The starting design was a nanobody (VHH) modelled against the small ribosomal subunit protein bS6 from Ignavibacteria.

Target sequence: MSNNIYESAVLINAVLDDEQIQSQVSKIKDAITSNNGVIKEIEDWGRKRLAYPINKSKIGYYVFYRYEAQNTTIAKLERMFNLDEQILRYLTLKLDNNALEYLEQKKSEAAKKVEEEEKSNSPTEKQADSSDDKEQKDV

Starting design: EVQLVESGGGLVQPGGSLTLSCAASGFTISDYHFAWYRQAPGKKRELVAFIFDDGAPAYMDSVKGRFTISRDNAKNSVYLQMNSLRAEDTAVYYCAAAEDGSSDASWGQGTLVTVSS

In silico complex, binder last:
Amino acid sequence: MSNNIYESAVLINAVLDDEQIQSQVSKIKDAITSNNGVIKEIEDWGRKRLAYPINKSKIGYYVFYRYEAQNTTIAKLERMFNLDEQILRYLTLKLDNNALEYLEQKKSEAAKKVEEEEKSNSPTEKQADSSDDKEQKDV
Amino acid sequence: EVQLVESGGGLVQPGGSLTLSCAASGFTISDYHFAWYRQAPGKKRELVAFIFDDGAPAYMDSVKGRFTISRDNAKNSVYLQMNSLRAEDTAVYYCAAAEDGSSDASWGQGTLVTVSS
């Protein structure tokens, strides 16, 4: 049983006040976790001017959820999004396995490059301060 | 076969500009939402900007006012205009597309943007 990583961008009706908006943010979080999803990150982008009005509103409130879930969880979540009058739009993206492999490749290449730079630049910045040189007295 | 191909990445000085393109083939983009993601070495992939099928855009705070996402359905392409570039914008940038009700997304291969003096 493998979980996939998803990101959902959700546009909430910005006529709601801040408390109501936070209630909607929590409702979505709870829906993810109640359907066996695991929240990795919630990113609040806040109120944004819309390029075109939606339901006569020119301002929306964007929240992003990154979570692990099974594919079947997504269908349930999007059904809930469609039924919620305060959710104006949404977009769910599954992270690509090839992109994840490409990322690991880039990390490995970056680590190699850092090692090569450290070899070519070798100042030892030791500031061993635990024991002072008492400045051996010669006189 | 659905494909997204990013282009336009490169090396640029701080304060400079780049335009990224995402060309779609194998489908018509008119019913699709698009997003630009970026990922720097050792960091999680982060959503930078997205644009709904009707052209409504949104941006993360750190790029607001500097980046502009746009779509041209006639050219079957999506763009990210990046101005006033900063070192922290250095990353591989990915284009992604999805439509409502789909559990899968289409991803491009990524294009590298390096901002360095």

Residues are numbered sequentially along each chain, not by an antibody scheme. All structures and binding changes were computed by a prediction model, and none was measured experimentally.

The nanobody lay across the target's strands, using its framework as well as its CDR loops. In CDR2, Phe50 sat against target Ala9, Trp45, Tyr62, Phe64 and Leu91, while Phe52 leaned on target Arg89, which also formed salt bridges with binder Asp53 and Asp54. Framework Tyr37 hydrogen-bonded to target Glu7, and CDR3 reached target Asn71, Glu78 and Lys94. Each candidate was made from the running best, initially this design, and compared with it.

## Candidate 1: F52L

F52L put leucine in place of the CDR2 phenylalanine resting on target Arg89. The candidate was a poorer predicted binder and was dropped. The model could not place it reliably, but a flat ring may suit the arginine better than a branched side chain does.

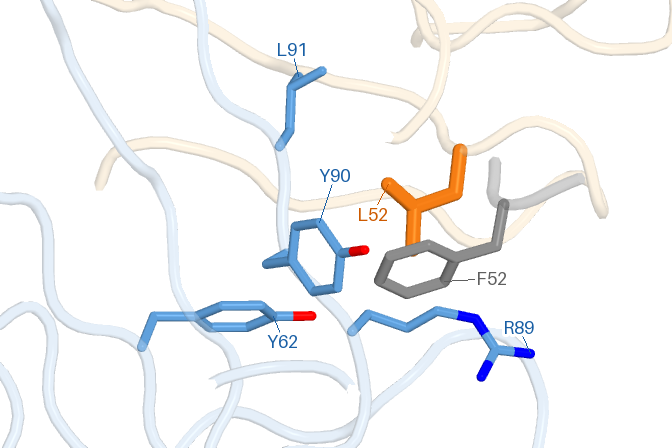
F52L near target Tyr62, Arg89, Tyr90 and Leu91, with the old side chain gray, the new one orange and target residues blue. In every panel, a dashed line is a polar contact in that particular model; a bond that most other predictions lack is treated as absent in the text.

## Candidate 2: A56I + A58G + A105Q

Three binder alanines changed together. In CDR2, Ala56 had grazed target Ala51 and Ala58 had rested on target Tyr62, while Ala105 in CDR3 just reached target Leu93 and Lys94. The combination was predicted to improve binding greatly and became the running best.

Ile56 settled against target Tyr52 and Ile54, and Gly58 kept little contact. Gln105 lay along target Leu93 and Lys94, hydrogen-bonding to the latter's backbone. Binder His33 gained a hydrogen bond to the backbone of target Tyr90, though binder Asp53 lost its salt bridge. The longer side chains probably filled space that alanine left open, but no single mutation could be credited.

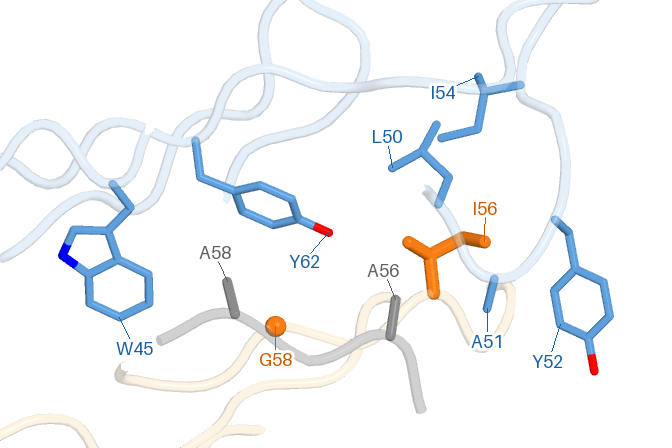
A56I and A58G with target Trp45, Ala51, Tyr52, Ile54 and Tyr62.

## Candidate 3: S103N

S103N enlarged a CDR3 serine that only brushed target Asn71. It was predicted to be neutral and was not kept. Asn103 reached target Ile74 in a shifted pose, apparently for no net benefit.

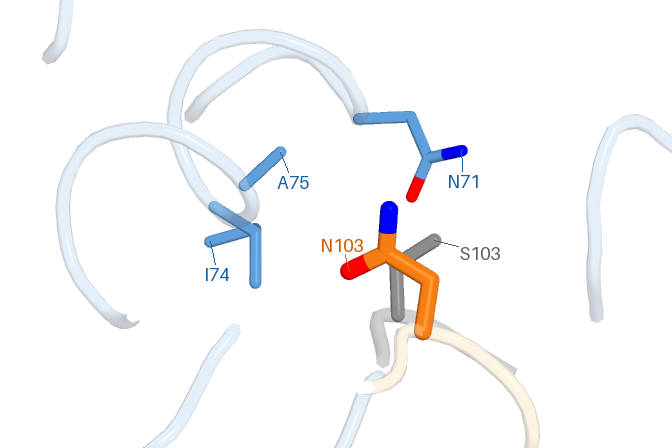
S103N beside target Asn71, Ile74 and Ala75.

## Candidate 4: F52W

Binder Phe52 now sat among target Leu11, Arg89, Tyr90 and Leu91, and F52W gave it a larger ring system. The result was far less likely to bind, by the model, and was discarded. No dependable pose emerged, perhaps because tryptophan was too bulky for this site.

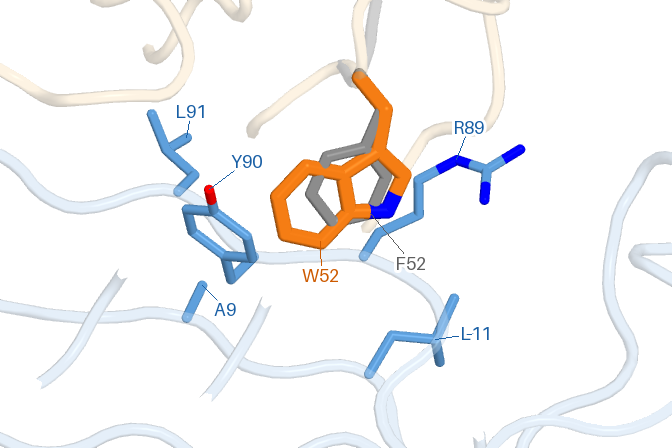
F52W laid onto the earlier design's pose, with target Ala9, Leu11, Arg89, Tyr90 and Leu91.

## Candidate 5: F52D

F52D exchanged the same ring, next to target Arg89 and Leu91, for a short acid. This was predicted to be strongly deleterious, so Phe52 stayed. Again the placement was uncertain. Any attraction to the arginine probably could not repay the cost of losing the ring and putting a charge beside the target's leucines.

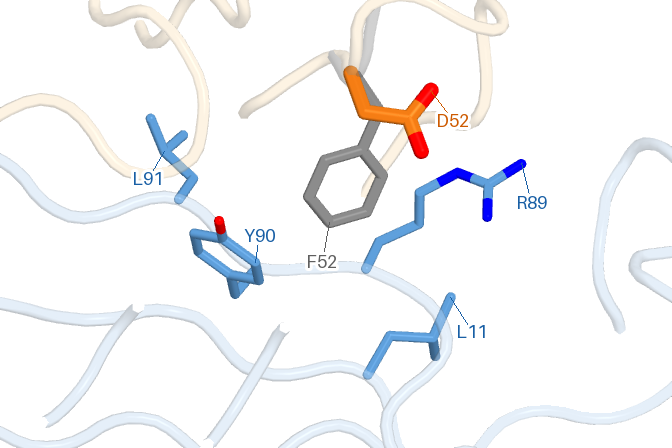
F52D laid onto the earlier design's pose, with target Leu11, Arg89, Tyr90 and Leu91.

## Candidate 6: D54Q + S103L

These mutations replaced binder Asp54, salt-bridged to target Arg89, and binder Ser103, which skimmed target Asn71. The pair was predicted to impair binding severely and was rejected.

In a shifted pose, Gln54 made hydrogen bonds with target Tyr52 and Arg89, and Leu103 met target Asn71 and Ile74. Binder Asp53 took over the salt bridge, but binder Asp61 parted from target Lys48, and binder Ala98 from target Leu93. The local gains may have come at the expense of the wider fit, though the two mutations' effects could not be separated.

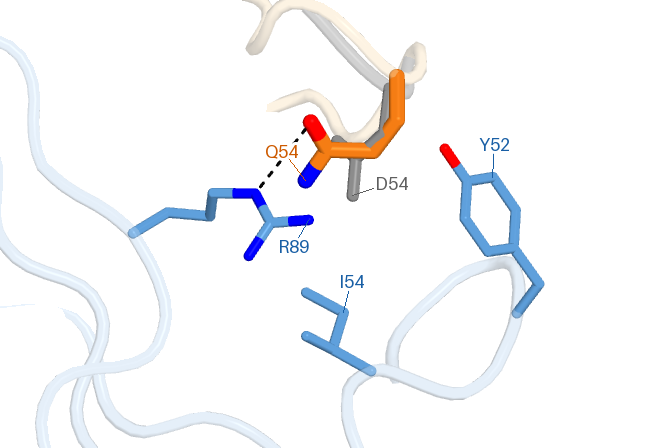
D54Q with target Tyr52, Ile54 and Arg89, the old binder laid onto the new pose.

## Candidate 7: F50Y

F50Y added a hydroxyl to the CDR2 ring lying against target Ala9, Trp45, Tyr62 and Leu91. It gave a poorer predicted binder, and Phe50 was retained. Tyr50 had the same neighbours, so the contacts did not explain the result. Burying a polar group in this largely nonpolar patch was one possible cost.

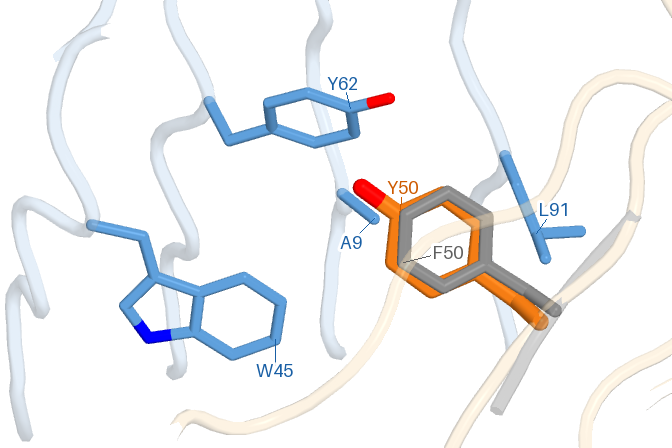
F50Y among target Ala9, Trp45, Tyr62 and Leu91.

## Candidate 8: H33D + P57I

His33 in CDR1 had touched target Leu91 and hydrogen-bonded to the backbone of target Tyr90, while the backbone of binder Pro57 bonded to target Tyr62. With H33D + P57I, the design was much less likely to bind, by the model, and was set aside.

Ile57 preserved its backbone bond, but Asp33 kept only the contact with target Leu91. The binder moved, pulling its Phe50 off target Ala9 and Leu91 and its Phe52 off target Leu11. Either the missing histidine bond or the loss of proline's rigidity could have loosened this aromatic core.

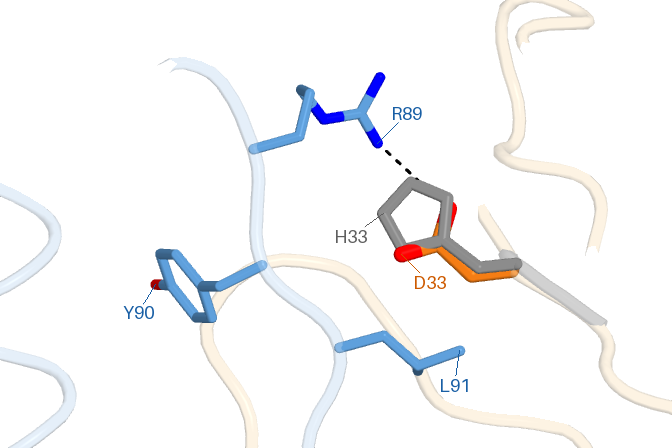
H33D with target Arg89, Tyr90 and Leu91, the old binder laid onto the new pose.

## Candidate 9: D54Y

D54Y swapped the CDR2 acid paired with target Arg89 for an aromatic residue. It was predicted to be highly deleterious and went no further. Tyr54 lay against target Tyr52 and Arg89, and binder Asp53 picked up the salt bridge. The shifted binder again lost contacts with target Lys48 and Leu93, suggesting that Asp54 helped set its orientation.

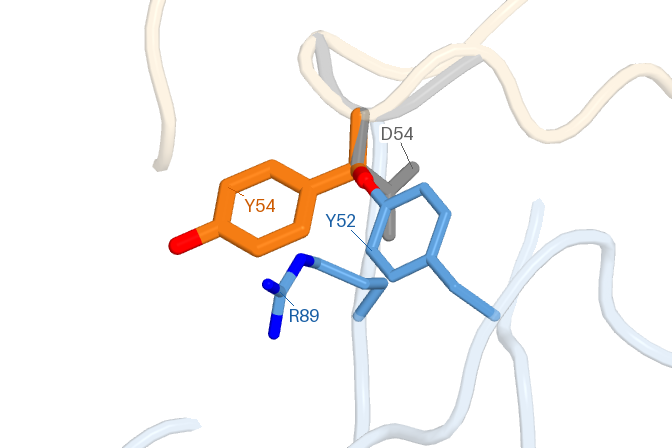
D54Y with target Tyr52 and Arg89, the old binder laid onto the new pose.

## Candidate 10: I56A + Q105A

Alanine returned at binder Ile56, which contacted target Tyr52 and Ile54, and at binder Gln105, which held target Leu93 and Lys94. This was a far poorer predicted binder, leaving the running best unchanged. Both alanines scarcely reached the target, the pose moved, and binder His33 lost its hydrogen bond. Since Gly58 remained, the earlier gain evidently needed Ile56, Gln105 or both.

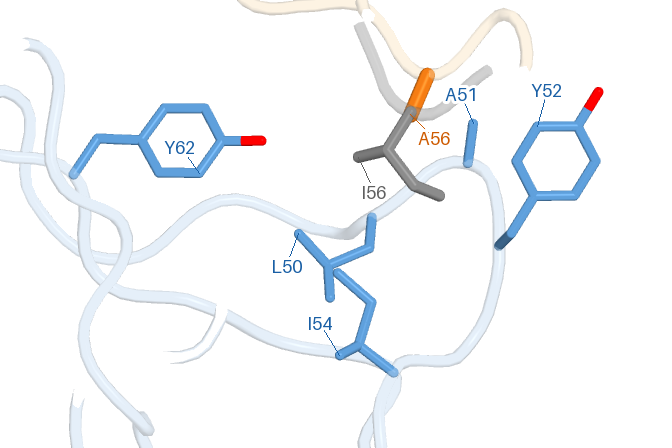
I56A near target Leu50, Ala51, Tyr52, Ile54 and Tyr62.

## Candidate 11: D54W

D54W placed tryptophan where the binder's aspartate had paired with target Arg89. The mutation was predicted to impair binding greatly and was not adopted. Trp54 spread over target Tyr52, Ile54 and Arg89, but the binder shifted and gave up contacts with target Trp45, Lys48 and Leu93. Added surface seemed a poor substitute for a well-placed charge, even with binder Asp53 bridging to the arginine.

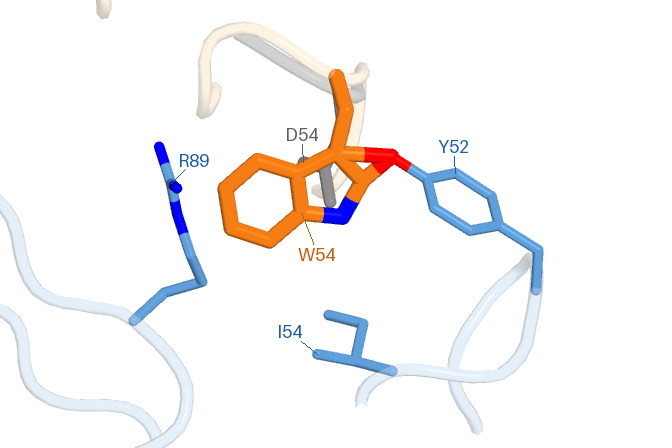
D54W with target Tyr52, Ile54 and Arg89, the old binder laid onto the new pose.

## Candidate 12: A98V

A98V enlarged a CDR3 alanine resting on target Leu93. The candidate was a better predicted binder and became the running best. Val98 touched the same leucine, while hydrogen bonds from binder Gly101 to target Glu78 and from binder Trp107 to target Lys94 disappeared. The contacts offered no clear explanation, though valine may have fitted the leucine more snugly.

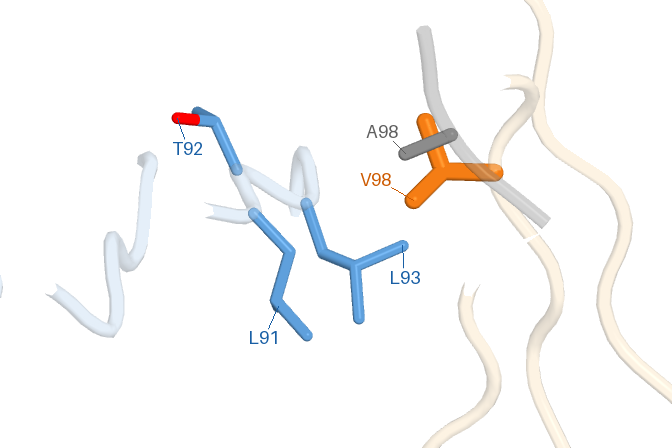
A98V beside target Leu91, Thr92 and Leu93.

## Candidate 13: F52T + D54H + Y59H

Three CDR2 residues changed: Phe52, nestled among target Leu11, Arg89, Tyr90 and Leu91; Asp54, now engaging target Tyr52 as well as Arg89; and Tyr59, at the edge of target Trp45. Together the mutations were predicted to be strongly deleterious, and none was kept. The model found no reliable arrangement. Earlier results made positions 52 and 54 the likely causes, while the effect of Y59H remained unknown.

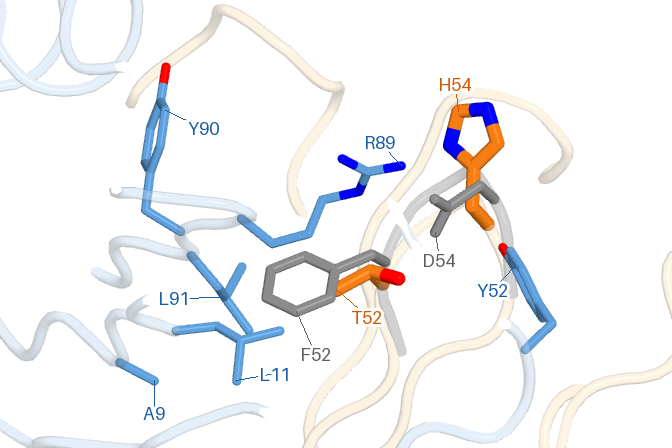
D54H and F52T with target Leu11, Tyr52, Arg89, Tyr90 and Leu91.

## Candidate 14: D53Y + S103N

Neither binder Asp53 nor Ser103 had a consistent target partner in the running best. D53Y + S103N made the design more likely to bind, by the model, and both mutations were carried forward.

The pose adjusted, with Tyr53 against target Arg89 and Asn103 against target Ile74. S103N alone had been predicted to be neutral, which pointed toward the tyrosine, whose ring suits arginine's flat charged group. That earlier test lacked binder Val98, however, so a joint effect remained possible.

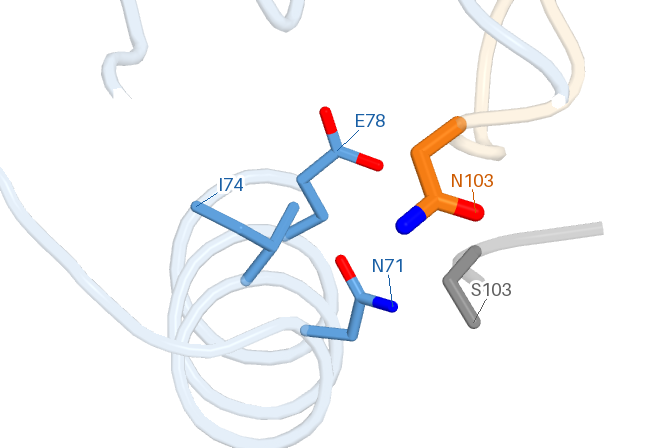
S103N with target Asn71, Ile74 and Glu78.

## Candidate 15: Y53D + P57A + Q105A

This candidate altered binder Tyr53 on target Arg89, binder Pro57 at target Tyr62, and binder Gln105 along target Leu93 and Lys94. It was a much poorer predicted binder and was dropped.

Asp53 found no lasting partner, Ala57 kept its backbone bond, and Ala105 retained only target Leu93. The shifted framework gained contacts, including a salt bridge from Lys44 to target Glu41, but these apparently could not offset the losses, among them both hydrogen bonds that His33 and Gln105 had made to the target's backbone.

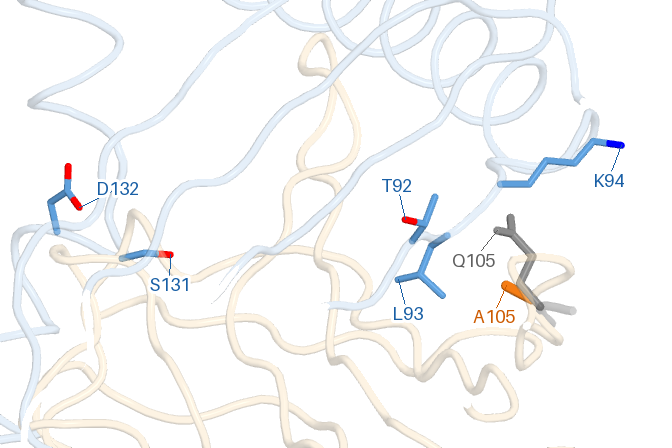
Q105A near target Thr92, Leu93 and Lys94.

## Candidate 16: Y53D + I56A + Q105A

Starting residues were restored at binder Tyr53, Ile56 and Gln105, which had touched target Arg89, Ile54, and Leu93 with Lys94, respectively. The set was predicted to impair binding sharply, so the running best stood. Asp53 formed a salt bridge with target Arg89 in an altered pose, but both alanines made only glancing contact. As in candidate 10, they were probably too short.

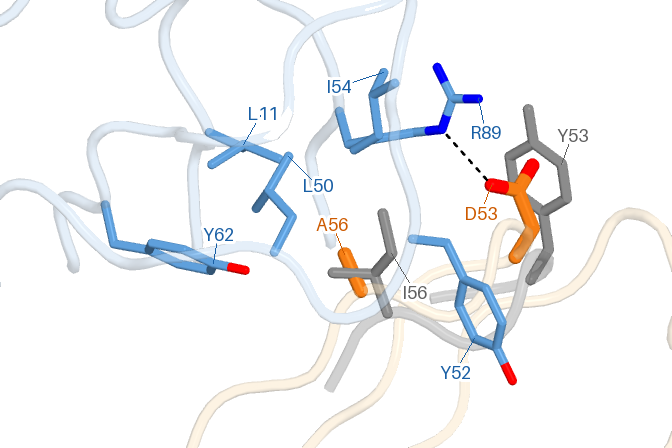
I56A and Y53D with target Tyr52, Ile54, Tyr62 and Arg89.

## Candidate 17: F50L + G55R

F50L replaced the binder ring on target Ala9, Trp45, Tyr62 and Leu91, and G55R replaced a glycine that brushed target Tyr52. The pair was predicted to be neutral and was not taken up.

Leu50 met target Phe64 instead, and Arg55 stayed marginal. As the pose shifted, binder Leu47 reached target Trp45 and binder Phe52 reached target Tyr62, perhaps compensating for the missing ring.

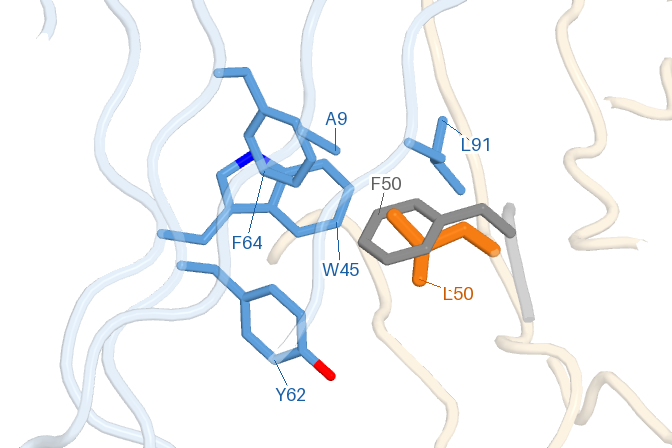
F50L among target Ala9, Trp45, Tyr62, Phe64 and Leu91.

## The final design and the target's preferences

The best design overall was candidate 14, carrying D53Y + A56I + A58G + A98V + S103N + A105Q. It was a far better predicted binder than the start, with a confidently modelled interface.

Final design: EVQLVESGGGLVQPGGSLTLSCAASGFTISDYHFAWYRQAPGKKRELVAFIFYDGIPGYMDSVKGRFTISRDNAKNSVYLQMNSLRAEDTAVYYCAAVEDGSNDQSWGQGTLVTVSS

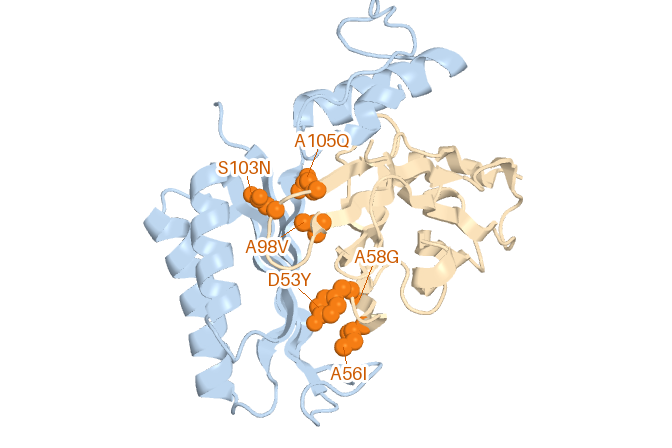
The whole final complex, with the target pale blue, the binder pale orange and side chains that differ from the start as orange spheres.

The predictions favored a nonpolar core over the target's strands: binder Phe50 and Phe52 around target Leu91, and binder Val98 on target Leu93. Around it, the best design had His33 and Gln105 hydrogen-bonded to the target's backbone and a hydrophobic Ile56 reaching target Ile54, although these were tested only in combinations. Target Arg89 appeared best served by an acid at binder position 54, with aromatic rings at 52 and 53.

The predictions argued against replacing binder Phe52 with a smaller, larger or charged residue, trading Asp54 for an amide or aromatic side chain, or shortening positions 56 and 105 together. At binder position 50, a hydroxyl was disfavored, while leucine was tolerated alongside G55R. Extra local contacts were generally not favored when they pulled the binder away from its existing hold on the target.